# Side-chain swaps in a minibinder against a helix-turn-helix transcriptional regulator

The target was a helix-turn-helix transcriptional regulator from Bacteroidales.

Target sequence: MMLRVQEICKQQGITMQDLAKRMGVTYQALYAAVSGNPTIGKLGEIAKALGVGITDLLNEDKEENAITCPHCGKKIKLEKGE

Starting binder sequence: STLRRALRELRAMGRSILRKRMSADDILWAAMPHIVSVHKESGSKKDLDAPMAAEERFFNRVAARYKKGEISYTQMVNILVSNHAKRLRDIVN

All structures and outcomes here were predicted by a model, and none was measured in an experiment.

## Step 1: P33G

With P33G, predicted binding came out weaker than for the starting design, which remained the running best. P33, in the binder's second helix, had rested against target Y31, and the glycine variant could not be placed on the target with confidence. Glycine removes the proline ring and frees the backbone, and either change may have mattered in this sequence.

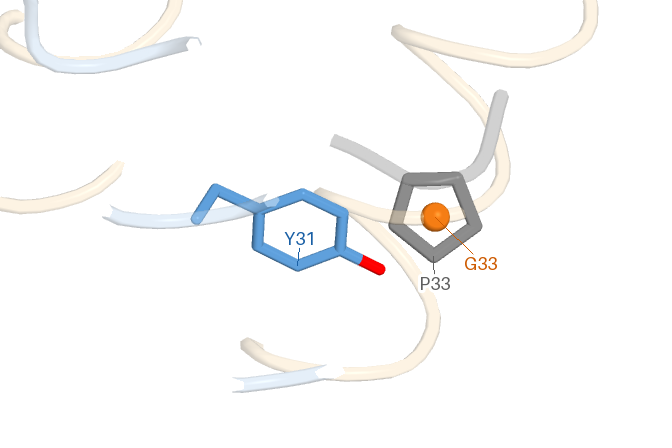
Binder swap P33G beside target Y31, with the old side chain in gray, the new residue in orange and the target in blue. Each close-up shows one of several predicted models, with close polar atoms joined by dashes; the discussion ignores those that don't recur across predictions.

## Step 2: D25T and L48Y

Under D25T and L48Y, the computed affinity fell sharply, and the pair was dropped. Binder D25, in helix 2, had touched target T15, while binder L48, in helix 3, had met target Q28. No reliable complex emerged afterward. One swap removed a negative charge and the other added a bulky ring, but their effects could not be separated.

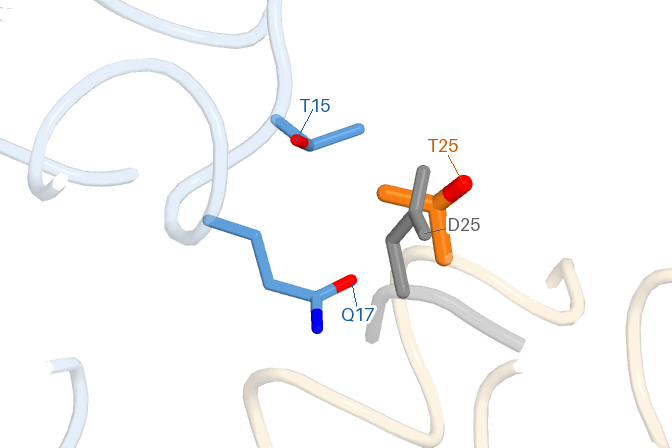
D25T near target T15 and Q17, with the variant laid onto the earlier design's pose.

## Step 3: L28F

The predicted effect of L28F was unfavorable for binding, so leucine stayed. Binder L28, in helix 2, had lain against target Q17 and Y27, whereas the variant's placement was uncertain. Phenylalanine is also hydrophobic but is larger and flatter, which suggested that shape mattered here as well as nonpolar character.

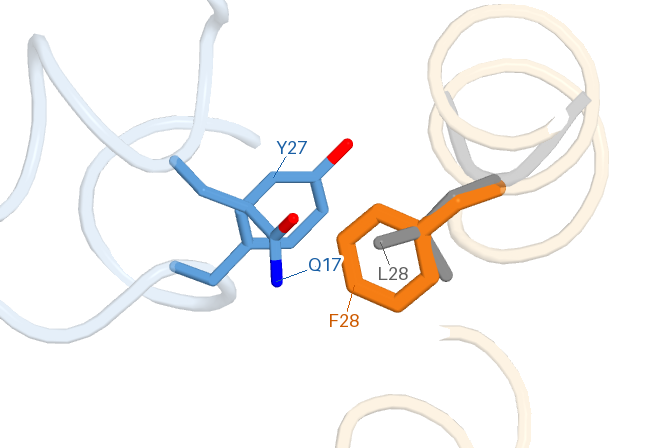
L28F with target Q17 and Y27, superimposed on the earlier design's pose.

## Step 4: E41A

When E41A was introduced, the modelled complex was tighter, and this variant became the running best. Binder position 41, in helix 2, made no lasting contact with the target as either residue, so contacts did not explain the gain. Alanine favors helices and may have steadied the one that carried much of the binding surface.

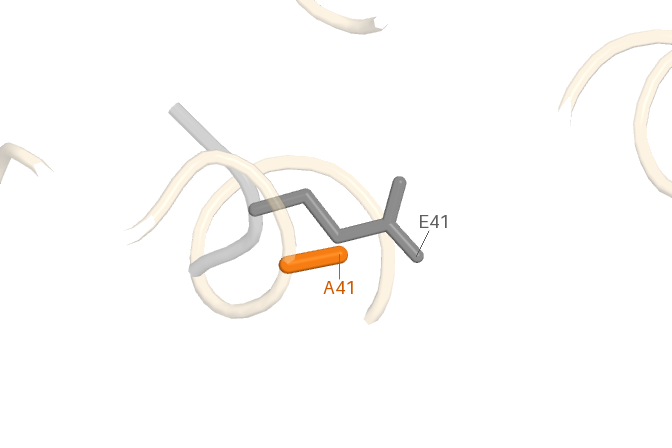
E41A, with no target residue close enough to be drawn.

## Step 5: D25Y

With D25Y, predicted binding came out far weaker than for the running best, and the swap was discarded. Binder D25 had sat against T15 in a target loop, and the tyrosine variant had no dependable bound arrangement. A large neutral ring had replaced a short acidic side chain, so crowding and loss of charge were both plausible causes.

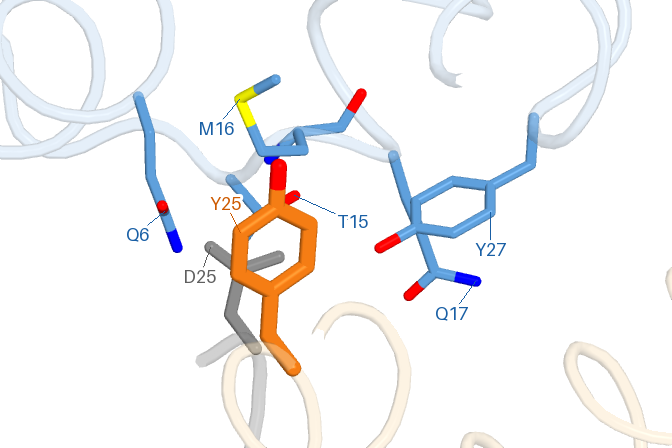
D25Y overlaid on the earlier design's pose, with target Q6, T15, M16, Q17 and Y27.

## Step 6: A31M

Under A31M, the computed affinity moved downward, and alanine was retained. Neither residue at this helix 2 position held a steady contact with the target. Nearby, however, the backbone of binder W29 lost its hydrogen bond to target Y27. The longer methionine may have shifted how the helix sat, disturbing the interface indirectly.

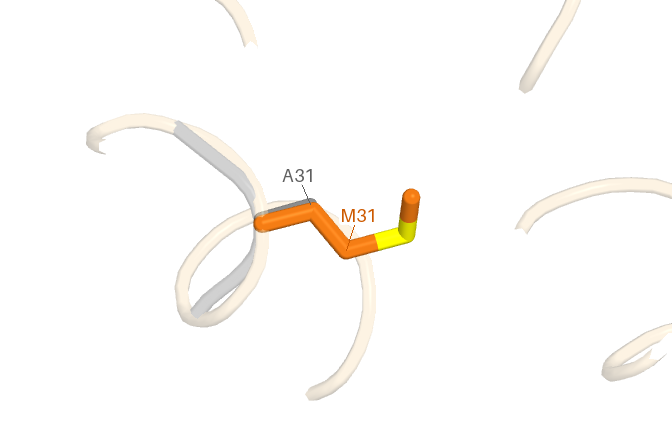
A31M, with no target residue near enough to show.

## Step 7: D25S and D49N

The combined effect of D25S and D49N was strongly unfavorable for predicted binding, and neither was kept. Binder D25 had contacted target T15, and binder D49, in helix 3, had only grazed target Q28. The variant could not be positioned reliably. Each swap removed a negative charge without adding bulk, making lost polar interactions a likelier cause than crowding, though neither swap could be singled out.

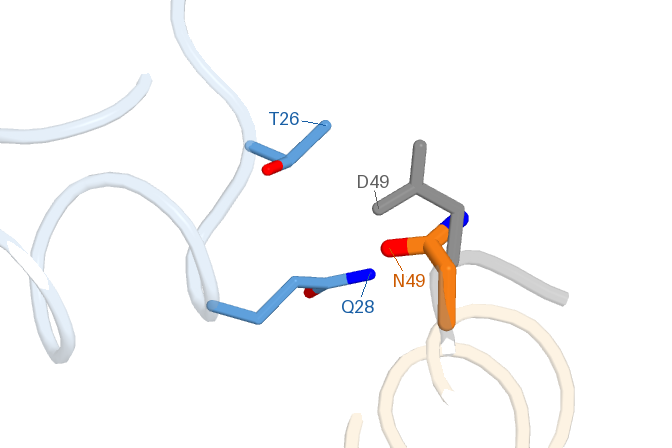
D49N near target T26 and Q28, laid onto the earlier design's pose.

## Step 8: D25H and L48H

When D25H and L48H were introduced, the modelled complex was far weaker, and the running best stood. Beforehand, binder D25 had leaned on target T15, while binder L48 only brushed target Q28. Afterward, no trustworthy pose was found. Given the marginal contact at 48 and the earlier results at 25, loss of the aspartate was the likelier cause, although this pair did not isolate it.

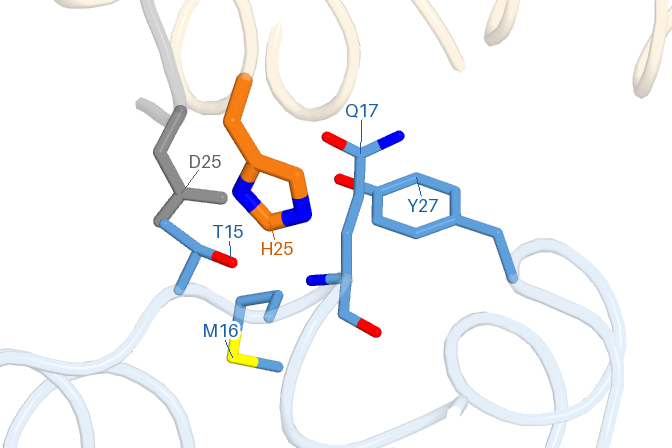
D25H with target T15, M16, Q17 and Y27, superimposed on the earlier design's pose.

## Step 9: T2L

With T2L, computed binding came out much weaker than for the running best, so threonine stayed. Binder T2, at the beginning of helix 1, had no stable contact with the target, yet the leucine variant lacked a convincing pose. Contacts did not explain this. Threonine near a helix start can hydrogen-bond to exposed backbone groups, which leucine cannot do, so an effect on the binder's own fold was possible.

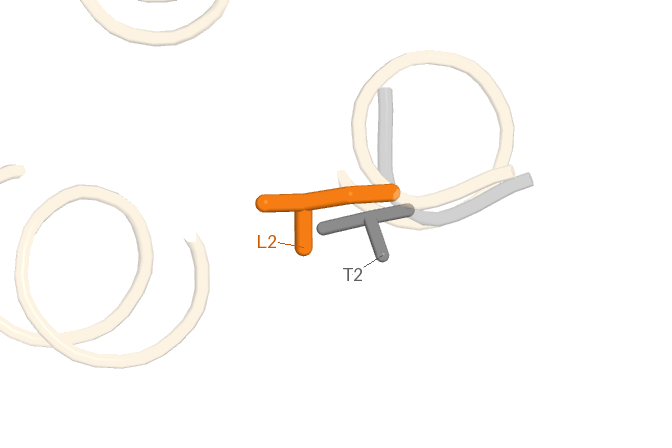
T2L laid onto the earlier design's pose, with no target residue close enough to be drawn.

## Step 10: W29F and M32W

Under W29F and M32W, the predicted affinity dropped steeply, and both swaps were rejected. In helix 2, binder W29 had nestled among target Q6, M16, Y27, L30, Y31 and V34, with its backbone hydrogen-bonded to target Y27. Binder M32, a turn along, had lain against target Y27, Q28 and Y31.

The variant had no well-defined place on the target. Phenylalanine may have covered too little of this largely hydrophobic patch, or a rigid tryptophan may have fitted poorly where flexible methionine had been. The double swap left both readings open.

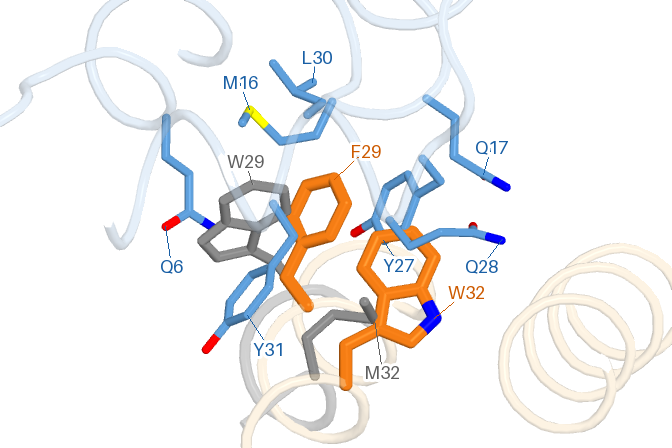
W29F and M32W overlaid on the earlier design's pose, with target Q6, M16, Q17, Y27, Q28, L30 and Y31.

## Step 11: P33G

The predicted effect of P33G, now made alongside E41A, was favorable for binding, and the variant became the running best. Binder P33 had rested on target Y31, which glycine scarcely reached. Binder W29 gained a hydrogen bond to target Q6, while binder D26 lost its own bond to that residue. Binder W29 also lost contact with target L30, as did binder M32 with target Q28.

These shifts suggested that helix 2 had settled differently once the proline was gone. The same swap had lowered predicted binding in step 1, where the only difference was glutamate at binder position 41. Its value therefore depended on the surrounding sequence.

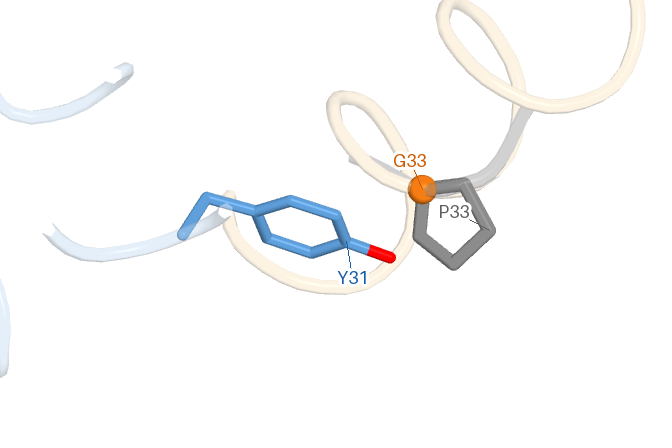
P33G beside target Y31.

## Step 12: R4E and D49N

When R4E and D49N were introduced, the computed complex was much weaker, and the pair was set aside. Binder R4, in helix 1, had made no persistent target contact, while the backbone of binder D49 now hydrogen-bonded to target Q28. The variant's pose was unresolved. Asparagine could in principle keep a backbone bond, so the contacts offered no clear explanation, and the charge reversal at position 4 may also have contributed.

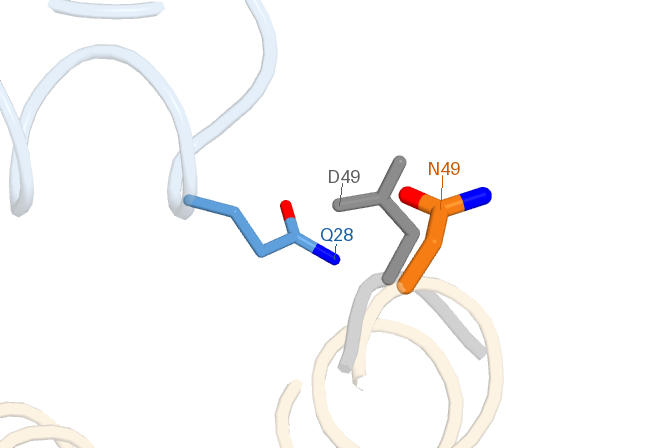
D49N beside target Q28, laid onto the earlier design's pose.

## Step 13: K20R and A24L

With K20R and A24L, predicted binding came out stronger than for the running best, and both were carried forward. Neither binder position 20, in helix 1, nor 24, in helix 2, steadily touched the target before or after. The neighboring binder D25, however, gained contact with target M16. The pair may have adjusted the seating of the start of helix 2, but neither swap could be credited alone.

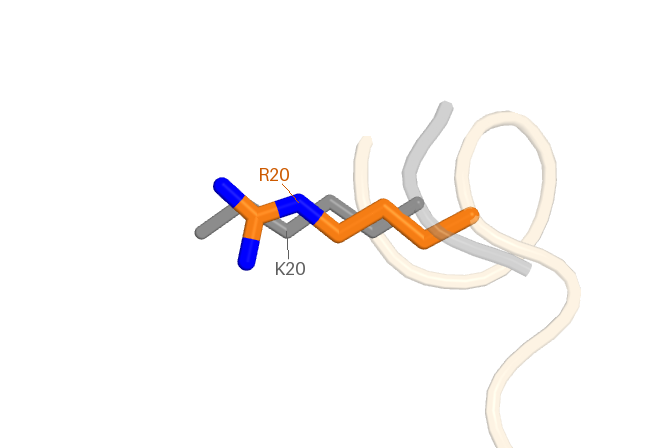
K20R, with no target residue near enough to show.

## Step 14: L28S

Under L28S, the modelled affinity moved far downward, and leucine was kept. Binder L28 had fitted against target Q17 and Y27, and the serine variant gave no credible complex. Small, polar serine probably could not cover that surface. Together with L28F, this suggested a preference for a medium-sized aliphatic side chain.

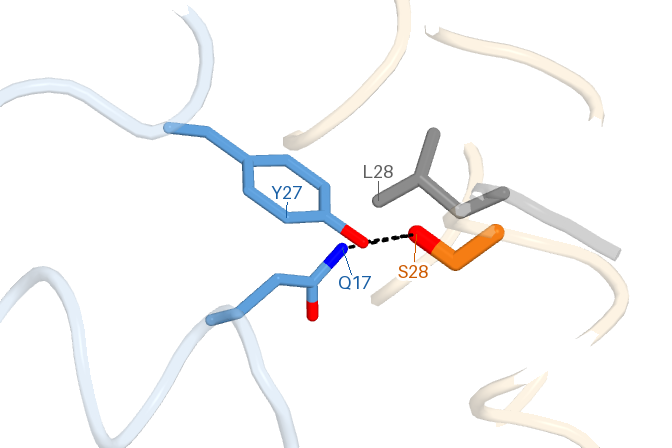
L28S with target Q17 and Y27.

## Step 15: D25Y

The effect of D25Y on the updated running best was strongly unfavorable for predicted binding, so aspartate stayed. Binder D25 had touched target T15 and M16 and hydrogen-bonded to the backbone of M16. With tyrosine, the binder again could not be placed reliably. Target M16 lay at the start of a helix, where exposed backbone NH groups suit a short carboxylate. Such a role would fit the poor predictions for every variant with threonine, serine, histidine or tyrosine here.

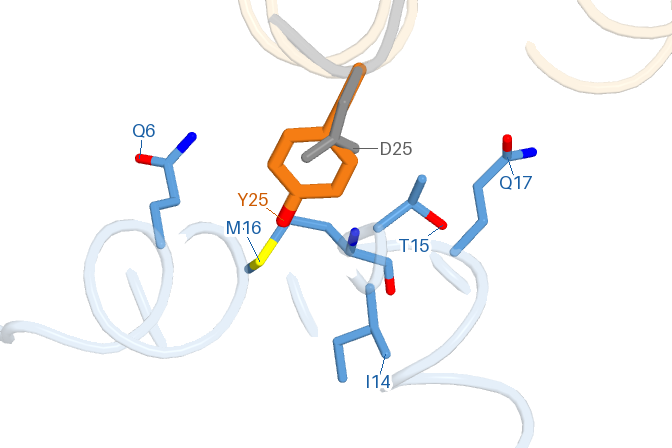
D25Y superimposed on the earlier design's pose, with target Q6, I14, T15, M16 and Q17.

## Step 16: M32V and D49L

When M32V and D49L were introduced, the predicted complex was far weaker, and neither swap was retained. Binder M32 had spanned target Y27 and Y31, and the backbone of binder D49 had bonded to target Q28. The variant's position on the target was uncertain. Valine is shorter than methionine and less suited to helices, while leucine put a nonpolar group beside a polar contact. Either could have caused the loss.

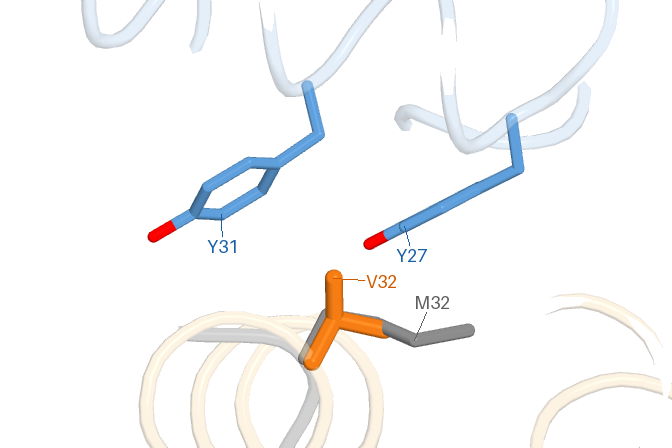
M32V with target Y27 and Y31, overlaid on the earlier design's pose.

## Step 17: M22S and P51I

With M22S and P51I, computed binding came out about equal to that of the running best, which was left unchanged. Binder position 22, in a loop, and position 51, in helix 3, had no sustained target contact in either design. Both swaps changed the chemistry considerably, and their lack of a direct role at the interface may explain why the pair was tolerated.

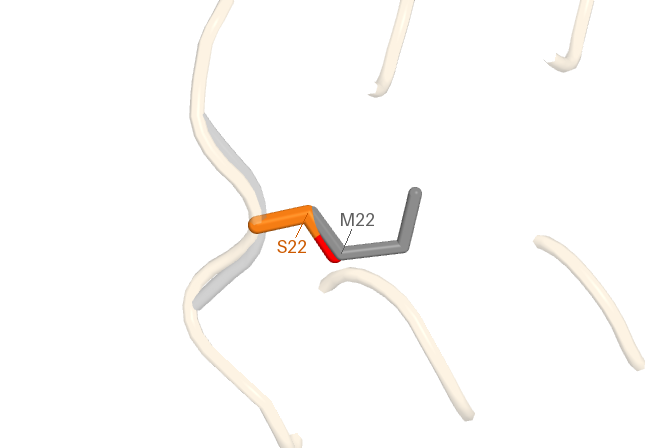
M22S, with no target residue close enough to be drawn.

## Step 18: A53I

Under A53I, the predicted affinity fell a long way, and alanine remained. Binder A53, in helix 3, had made only glancing contact with target Q28, and no secure pose was found with isoleucine. The light contact may have marked a narrow gap, with room for a methyl group but not for a larger, branched side chain.

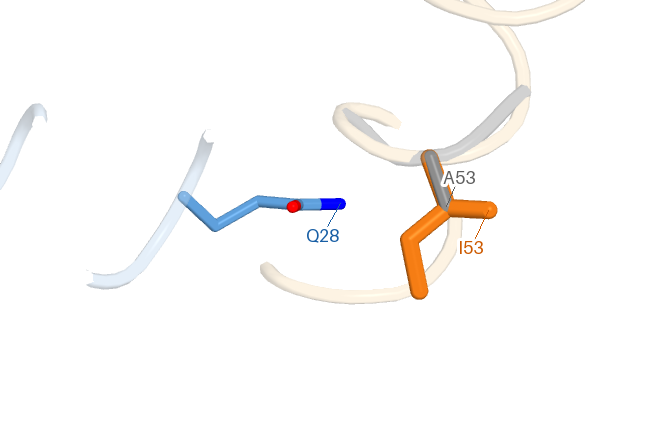
A53I beside target Q28, laid onto the earlier design's pose.

## The resulting design: K20R, A24L, P33G and E41A

The best design overall was the one from step 13. Its predicted binding was far stronger than that of the start, and its interface was modelled with confidence.

Final binder sequence: STLRRALRELRAMGRSILRRRMSLDDILWAAMGHIVSVHKASGSKKDLDAPMAAEERFFNRVAARYKKGEISYTQMVNILVSNHAKRLRDIVN

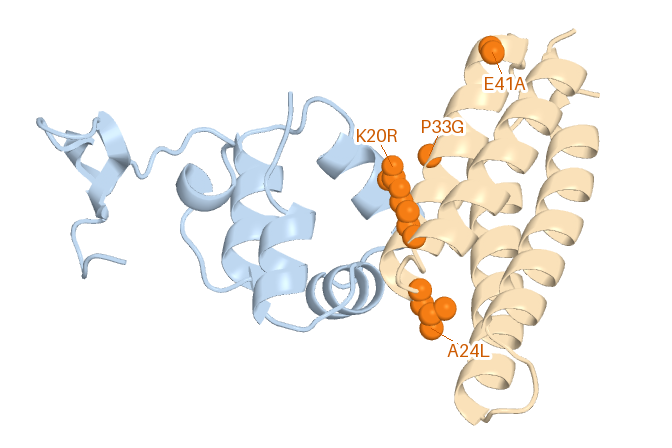
The whole final complex, with the target in pale blue, the binder in pale orange and the changes K20R, A24L, P33G and E41A as orange spheres.

## What this target wants from a binder

The predictions favored a hydrophobic center on binder helix 2. Tryptophan at 29 lay against target Q6, M16, Y27, Y31 and V34, hydrogen-bonding to Q6 and, through its backbone, to Y27. Leucine at 28 met target Q17 and Y27 and was preferred over both phenylalanine and serine. Flexible methionine at 32 reached target Y27 and Y31, and binder V36 also touched Y31. Binder W29 and M32 were replaced only in double swaps, so their individual requirements were less certain.

Around that center, the favored design relied mostly on polar groups. A short acidic residue at binder position 25 bonded to the backbone of target M16, and binder D26 formed a salt bridge with target K10. On helix 3, binder E56 and N60 hydrogen-bonded to target Q17, the backbone of binder D49 bonded to target Q28, and the nonpolar binder M52 lay against target Q28 and Y31. Binder D26, V36, M52, E56 and N60 were never varied, so their roles rested on modelled contacts alone.

The predictions argued against replacing binder D25, resizing L28, adding bulk at A31 or A53, or putting leucine at position 2. Every pair that removed binder D49 also fared poorly. The predicted gains came from positions left with little or no direct target contact: alanine at 41, arginine at 20 together with leucine at 24, and glycine at 33, which was favored only once alanine occupied 41.